Student: The target is a universal stress protein from Spirochaetota: MKILVPLDFSKSAESITKYAVDLARKLNGDLTFYHVIDERNFFTYNTVYTFPEYYPEVKLDEESQQQMKESAETEFKKMIESFEIKDINYNIEVDIGIPYSQICDYAKENKYDLVIIGSHGKTNLKDIFLGSVVDYISHHIDIPILIYKIDISKRK

The starting design is a 68-residue minibinder: MSLIEQFADAIAHNTNGIDLLEFLLRTSGKLTAKIRRKFRRLARVLRRQRRQYIRLLRREIRRARRQQ

Modelled complex:
């Protein structure tokens, strides 16, 4: 059984990982920890999300983009390895794309059985963002999606 | 997609970029001083844009509440 675990570099990554490991043990599954570098973050520009006010464009040159990818791959591997996962087969992958589109495409092309999505990114708008994630994914893949909620973790 | 959803997506997008940049600046030993300056500059712009999106989102939520 193949389980895809998309993660970002937020503090939630550890709690999502602990949950995914526990679930993989119960399901006798293998994990892929997956990070998508949002290609839109290589430059900023005023688009459909902004009013007519002009914001300065900041664009990363190709050298900076490549260094971001290489550094992200290195640091994502280090972060996952720091969780000291034992007795579970796992691999670590990093891609560039538009996050939820790339996650859906990757899960479909590589025939994953389950995708685990954390409900808390770094925003305080979890209910709105979660609704948009579920709506997008339901139109784009048939693979079961498990939404992991992180409500209790704020006590730490 | 509603304006509320568009602003929430923009906030999430900018937050992911900020988190990546801050994480790399904090942890990566391979970044040159030139690259570090570019990453810091980009993070400042993303934070500024996110503050704008948060302000706009709050305004749209208030408008939606008045229509109920």
């Amino acid at each position: 059984m193949k389980i895809l675990v998309p993660l970002d570099f937020s503090k939630s990554a550890e709690s999502i990982t602990k949950y995914a490991v526990d679930l993989a043990r119960k399901l006798n599954g293998d994990l892929t920890f997956y990070h998508v570098i949002d290609e839109r973050n290589f430059f900023t520009y005023n688009t459909v999300y902004t009013f007519p006010e002009y914001y300065p464009e900041v664009k990363l040159d190709e050298e900076s983009q490549q260094q971001m990818k290489e550094s992200a791959e290195t640091e994502f591997k280090k972060m996952i390895e720091s969780f000291e996962i034992k007795d579970i087969n796992y691999n670590i992958e990093v891609d560039i794309g538009i996050p939820y589109s790339q996650i859906c495409d990757y899960a479909k092309e590589n025939k994953y059985d389950l995708v685990i999505i954390g409900s808390h990114g770094k925003t305080n708008l979890k209910d709105i963002f979660l609704g948009s994630v579920v709506d997008y994914i339901s139109h784009h893949i048939d693979i079961p999606i498990l939404i992991y909620k992180i409500d209790i973790s704020k006590r730490k | 997609m509603s304006l509320i959803e568009q602003f929430a997506d923009a906030i999430a997008h900018n937050t992911n970029g900020i988190d990546l940049l801050e994480f790399l600046l904090r942890t990566s030993g391979k970044l040159t001083a030139k690259i570090r300056r570019k990453f810091r500059r980009l993070a400042r712009v993303l934070r500024r844009q996110r503050r704008q999106y948060i302000r706009l989102l709050r305004r749209e939520i208030r408008r939606a509440r008045r229509q109920q």

How does it sit on the target?

Tutor: It uses two helices joined by a loop. Binder L20, L21, L24 and F39 gather around target M68, on a helix that also presents S64, Q67, S71 and E75. The binder's first helix extends toward target Y49, I128 and F129, while its second follows target loop residues T44, V58, L60 and D61. All structures and outcomes here are computed predictions, not laboratory measurements.

Student: The first candidate is D9G/L57Q. Binder D9 hydrogen-bonds to target Y49, and L57 rests on target L125. How would the pair change the interaction?

Tutor: It is predicted to weaken it, so the starting design remains the current lead. G9 only grazes target L125 and F129, and Q57 has no stable partner. Either lost contact could matter, and glycine may loosen the helix.

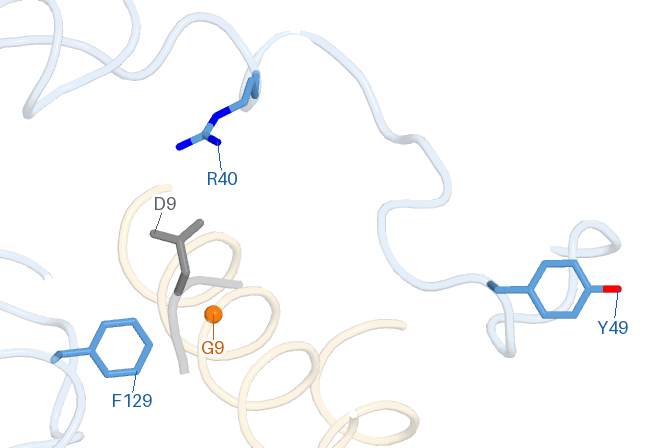
D9G near target R40, Y49 and F129, with the old side chain gray, the new one orange and target residues blue. These views use one predicted model apiece and draw its polar contacts as dashes; the text follows the consensus of the predictions, so the two can differ.

Student: Binder K30 skims target Q67 and T74, while F39 lies against target L60 and M68. Is K30R/F39L tolerated without loss of affinity?

Tutor: No, predicted affinity falls sharply. R30 gains a hydrogen bond to target T74, but L39 keeps only target L60. Losing the aromatic ring against M68 is a plausible cause, though this pair cannot separate the replacements.

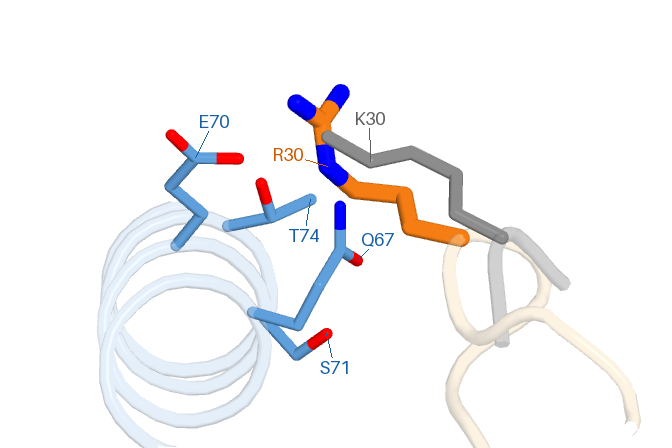
K30R beside target Q67, E70, S71 and T74.

Student: Binder L24 contacts target M68, S71 and E75, and L46 has no consistent contact. Does L24V/L46R improve complementarity?

Tutor: No, modelled binding is far worse, and the binder cannot be placed reliably. Shorter valine might underfill the site, or arginine might bring an unwelcome charge, but there are no dependable contacts to check.

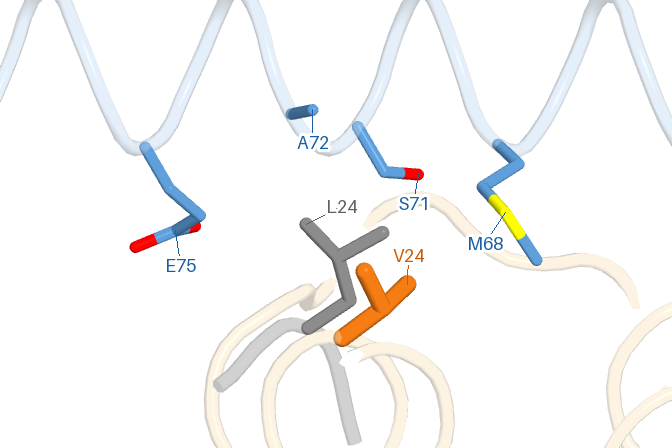
L24V with target M68, S71, A72 and E75.

Student: Binder Q49 leans on target T44. What would Q49K do to the interaction?

Tutor: It is expected to strengthen it, and this becomes the current lead. K49 only brushes T44, so the contacts don't explain the gain.

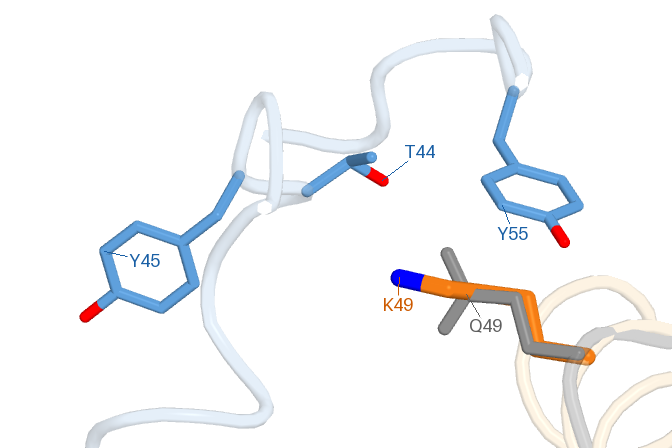
Q49K near target T44, Y45 and Y55.

Student: In this lead, F23 touches target F9, E75 and M79. Is F23W tolerated?

Tutor: Yes, with predicted affinity about unchanged, so F23 stays. The larger ring keeps target F9 and E75 but loses M79. The binder shifts, gaining contact with target F42 and giving up contacts with I128 and F129, changes that may cancel.

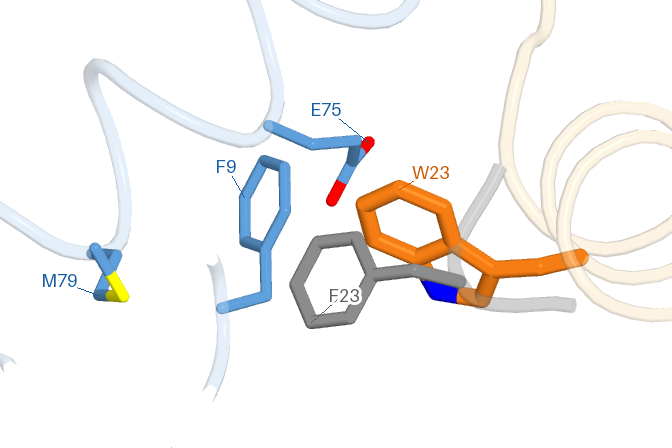
F23W against target F9, E75 and M79.

Student: Binder L24 and F39 share target M68, T27 hydrogen-bonds to target E75, and K49 grazes target T44. Does L24V/T27K/F39D/K49L improve the fit?

Tutor: No, predicted binding worsens greatly, leaving no trustworthy pose. Shrinking one hydrophobic side chain and charging another probably undermines the packing around M68, but any of the four replacements could contribute.

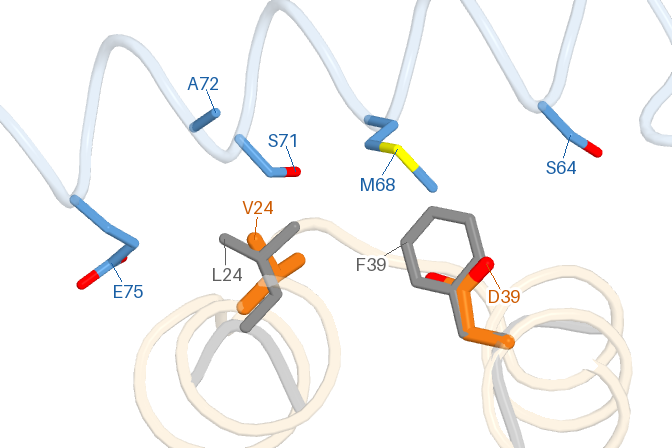
L24V and F39D, overlaid on the lead's pose, with target S64, M68, S71, A72 and E75.

Student: S28, in the binder's loop, sits against target E75. How would S28T affect the interaction?

Tutor: It would weaken it, according to the prediction. T28 makes only glancing contact with target S71 and E75. Its extra methyl group may keep the loop from settling closely.

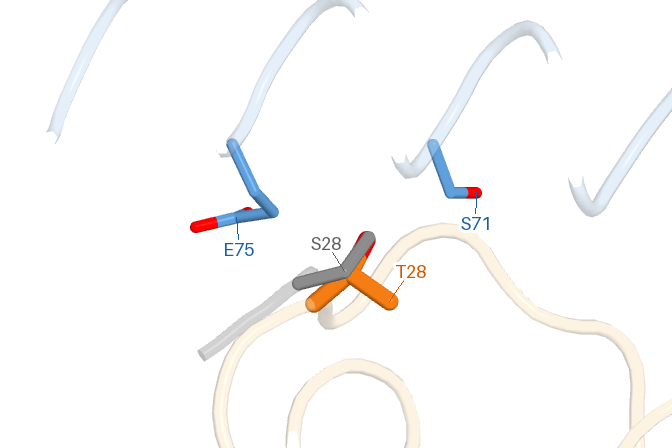
S28T beside target S71 and E75.

Student: Binder K30 has no lasting contact in the current lead. Is K30R tolerated alone?

Tutor: Yes, computed affinity is about the same, and the lead stands. R30 just reaches target Q67. This points to F39L as the likelier cause of the earlier K30R/F39L loss.

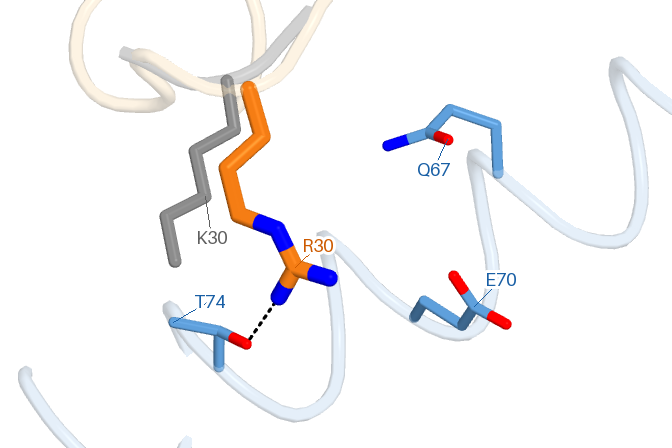
K30R near target Q67, E70 and T74.

Student: Binder F39 presses against target M68. Does F39Y improve complementarity there?

Tutor: No, modelled binding worsens, even though Y39 touches target L60, S64 and M68 and hydrogen-bonds to the backbone of the last two. Binder I35 loses its contact with S64. Burying a hydroxyl means stripping away its water, which may cost more than the new bonds repay.

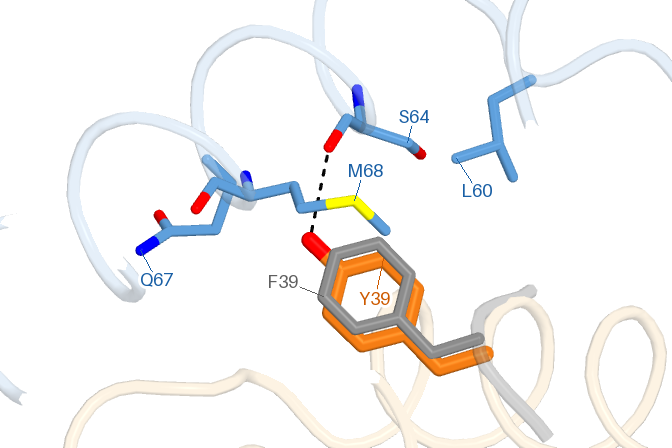
F39Y among target L60, S64, Q67 and M68.

Student: Binder F7 has no regular target partner, and I11 touches target L125. How would F7G/I11M change things?

Tutor: It would greatly weaken the predicted interaction. M11 keeps L125 and adds target T123, while G7 remains unengaged, so contacts don't account for the loss. Glycine may destabilize the first helix.

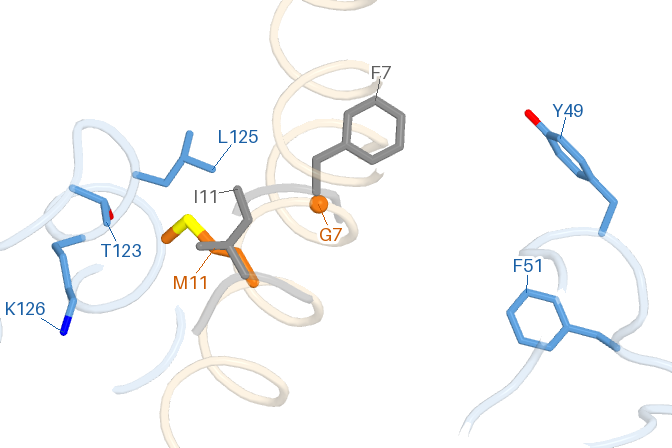
I11M and F7G with target Y49, F51, T123, L125 and K126.

Student: Binder A8 meets target I128, and S28 meets target E75. Can the design take A8V/S28A without losing affinity?

Tutor: Yes, predicted affinity holds about level, though neither replacement is carried forward. V8 leaves I128, A28 skims target S71 and E75, and the pose shifts. New contacts, including a salt bridge from binder K34 to target E63, may offset those lost.

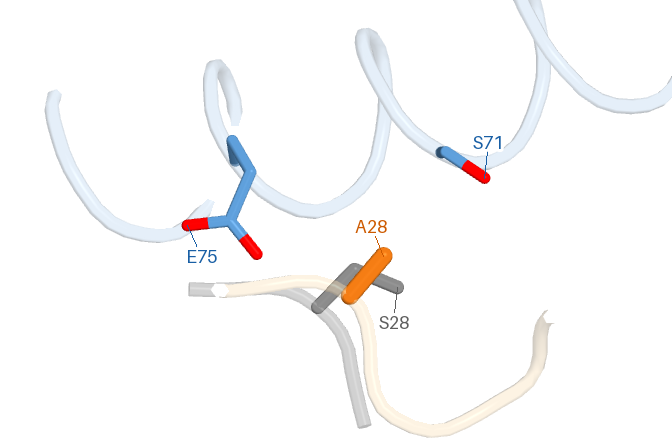
S28A next to target S71 and E75.

Student: Next is H13Y/L24W/K30S/I35T. Binder H13 contacts target R40 and N41, and L24 contacts target M68, S71 and E75. K30 is unengaged, and I35 touches target S64 and Q67. Does the set improve complementarity?

Tutor: Yes, modelled binding improves, and all four enter the current lead. In a shifted pose, W24 spans target I37, F42, M68 and S71. Y13 hydrogen-bonds to target R40, T35 does so to target S64 and Q67, and S30 makes only faint contact. Tryptophan's broad ring plausibly suits that largely hydrophobic patch, but no single replacement can take the credit.

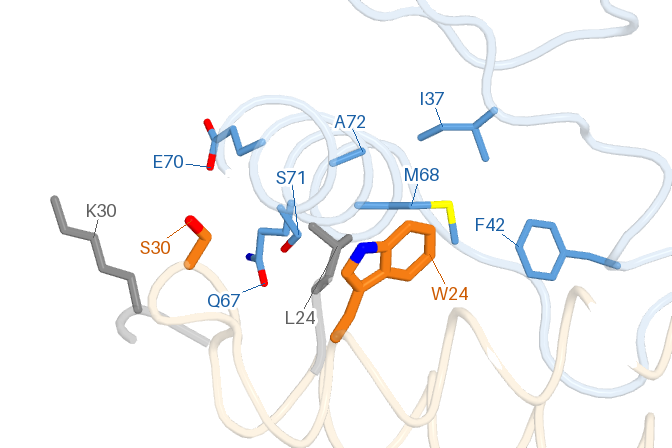
L24W and K30S with target I37, F42, Q67, M68, E70, S71 and A72.

Student: Binder F23 now rests on target E75, and T35 has those two hydrogen-bond partners. How would F23H/T35V alter the interaction?

Tutor: It is predicted to strengthen it, making this the current lead. Binder H23 and W24 both hydrogen-bond to E75, while V35 gives up threonine's bonds and nestles against target E63, S64 and Q67. A polar ring may suit the carboxylate of E75 better than phenylalanine does, although valine could also contribute.

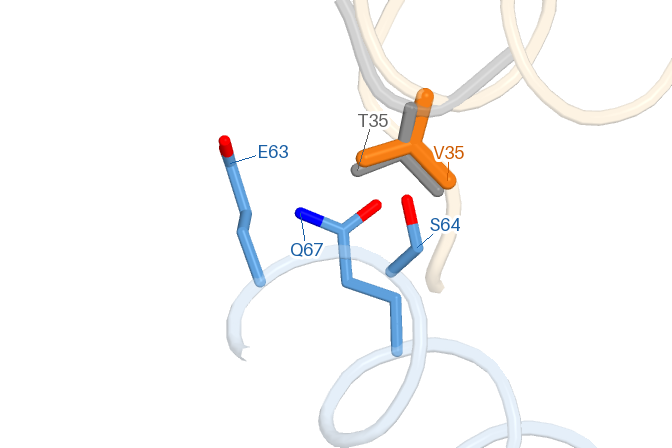
T35V against target E63, S64 and Q67.

Student: Binder G17 lightly touches target N41 and F42, and W24 covers the hydrophobic patch while bonding to target E75. Is G17S/W24R tolerated?

Tutor: No, predicted affinity drops. S17 hydrogen-bonds to target N41 and R24 forms a salt bridge with E75, but arginine loses target I37 and F42. The pose shifts, and binder L20 and L21 also leave F42. The added polar contacts apparently cannot make up for that packing.

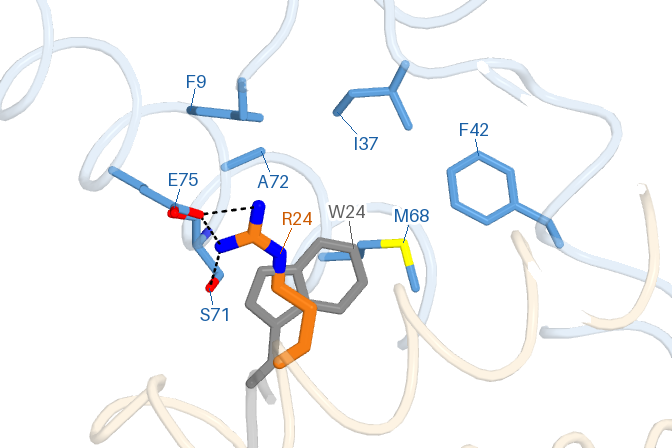
W24R with target F9, I37, F42, M68, S71, A72 and E75.

Student: Binder L3 and S30 make little or no contact, T32 hydrogen-bonds to target Q67, and K38 forms a salt bridge with target D61. Does L3H/S30H/T32A/K38Y improve the fit?

Tutor: No, computed binding is much worse, with no dependable placement. Alanine lacks threonine's hydroxyl and tyrosine lacks lysine's charge, so losing those polar anchors is a reasonable guess.

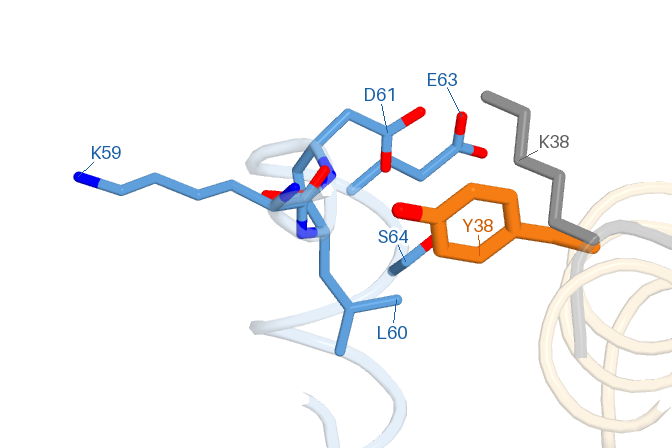
K38Y, overlaid on the lead's pose, near target K59, L60, D61, E63 and S64.

Student: Binder N14 grazes target N41 and F43, and K38 pairs with target D61. How would N14Y/K38Y change the interaction?

Tutor: It is expected to weaken it severely, and again the pose is uncertain. Both candidates containing K38Y fare badly, suggesting that the salt bridge matters, though neither isolates it.

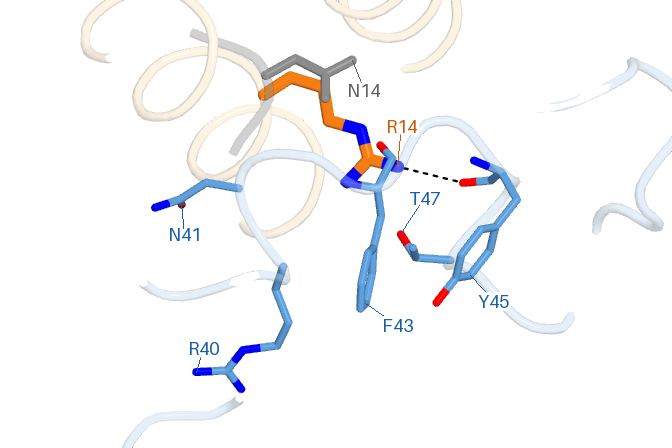
N14R is shown with target R40, N41, F43, Y45 and T47.

Student: And L3M/N14R, where binder L3 has no firm contact and N14 only grazes target N41 and F43? Is that pair tolerated?

Tutor: Yes, predicted affinity is essentially unchanged, and the lead stays. R14 hydrogen-bonds to the backbone of target F43 and Y45, and M3 brushes target V48 and T50. Binder Y53 moves from target Y45 to T47 and V48, so contacts seem to be traded with little net gain.

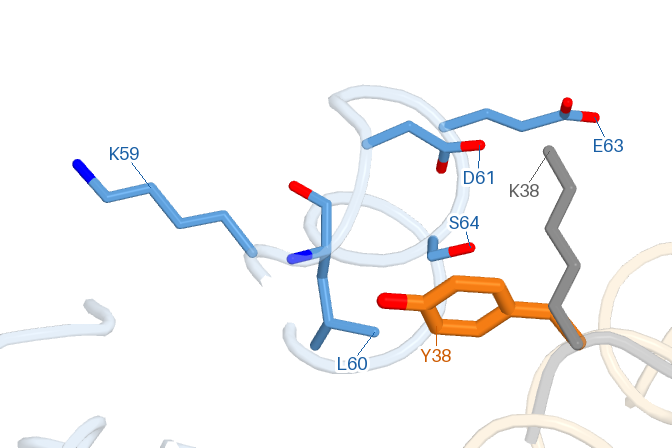
K38Y from N14Y/K38Y, overlaid on the lead's pose, with target K59, L60, D61, E63 and S64.

Student: Given binder N14's light contact with target N41 and F43, does N14A improve complementarity?

Tutor: No, modelled binding is about unchanged, and N14 is kept. A14 merely skims N41, suggesting that the asparagine side chain contributes little.

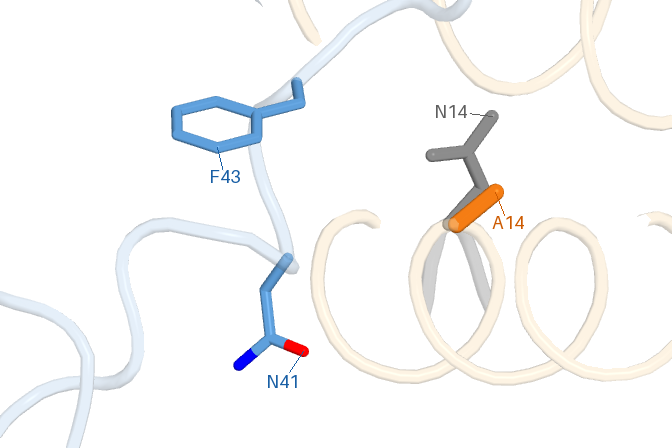
N14A beside target N41 and F43.

Student: Which design comes out best overall?

Tutor: The one carrying H13Y/F23H/L24W/K30S/I35V/Q49K. It is predicted to bind far better than the start, with a confidently modelled interface: MSLIEQFADAIAYNTNGIDLLEHWLRTSGSLTAKVRRKFRRLARVLRRKRRQYIRLLRREIRRARRQQ

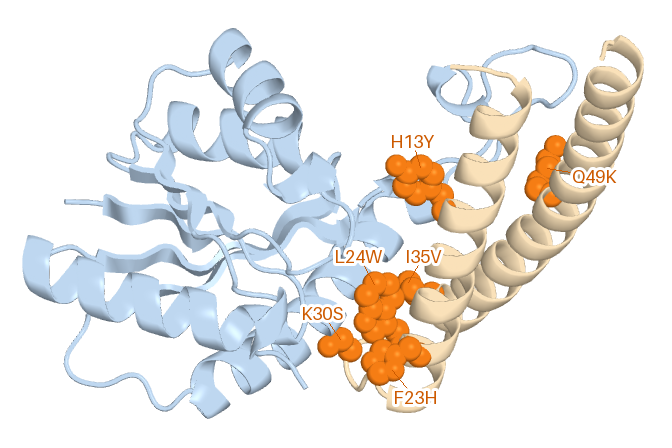
The final complex, with the target pale blue, the binder pale orange and side chains that differ from the start as orange spheres.

Student: So what does this target want from a binder?

Tutor: The predictions favor a hydrophobic center over target F42 and M68. Binder W24 spans both, F39 rests on M68, and leucines 20, 21, 42 and 46 surround target F42. Nearby, binder V35 fits against the target helix.

Around that center, they favor matched polar partners. Binder H23 and W24 hydrogen-bond to target E75, Y13 to target R40, a small S28 to target S71, and T32 to target Q67. Binder K34 and K38 pair with target E63 and D61, while binder K49 and Y53 reach the backbone of target Y45. Binder positions 14 and 30 allow some variety.

They disfavor tyrosine at binder position 39 and threonine at 28. On the less direct evidence of combined replacements, they also argue against leucine or aspartate at 39, valine or arginine at 24, tyrosine at 38, and new glycines in the first helix. Extra hydrogen bonds appear to offer little when they disturb the hydrophobic center.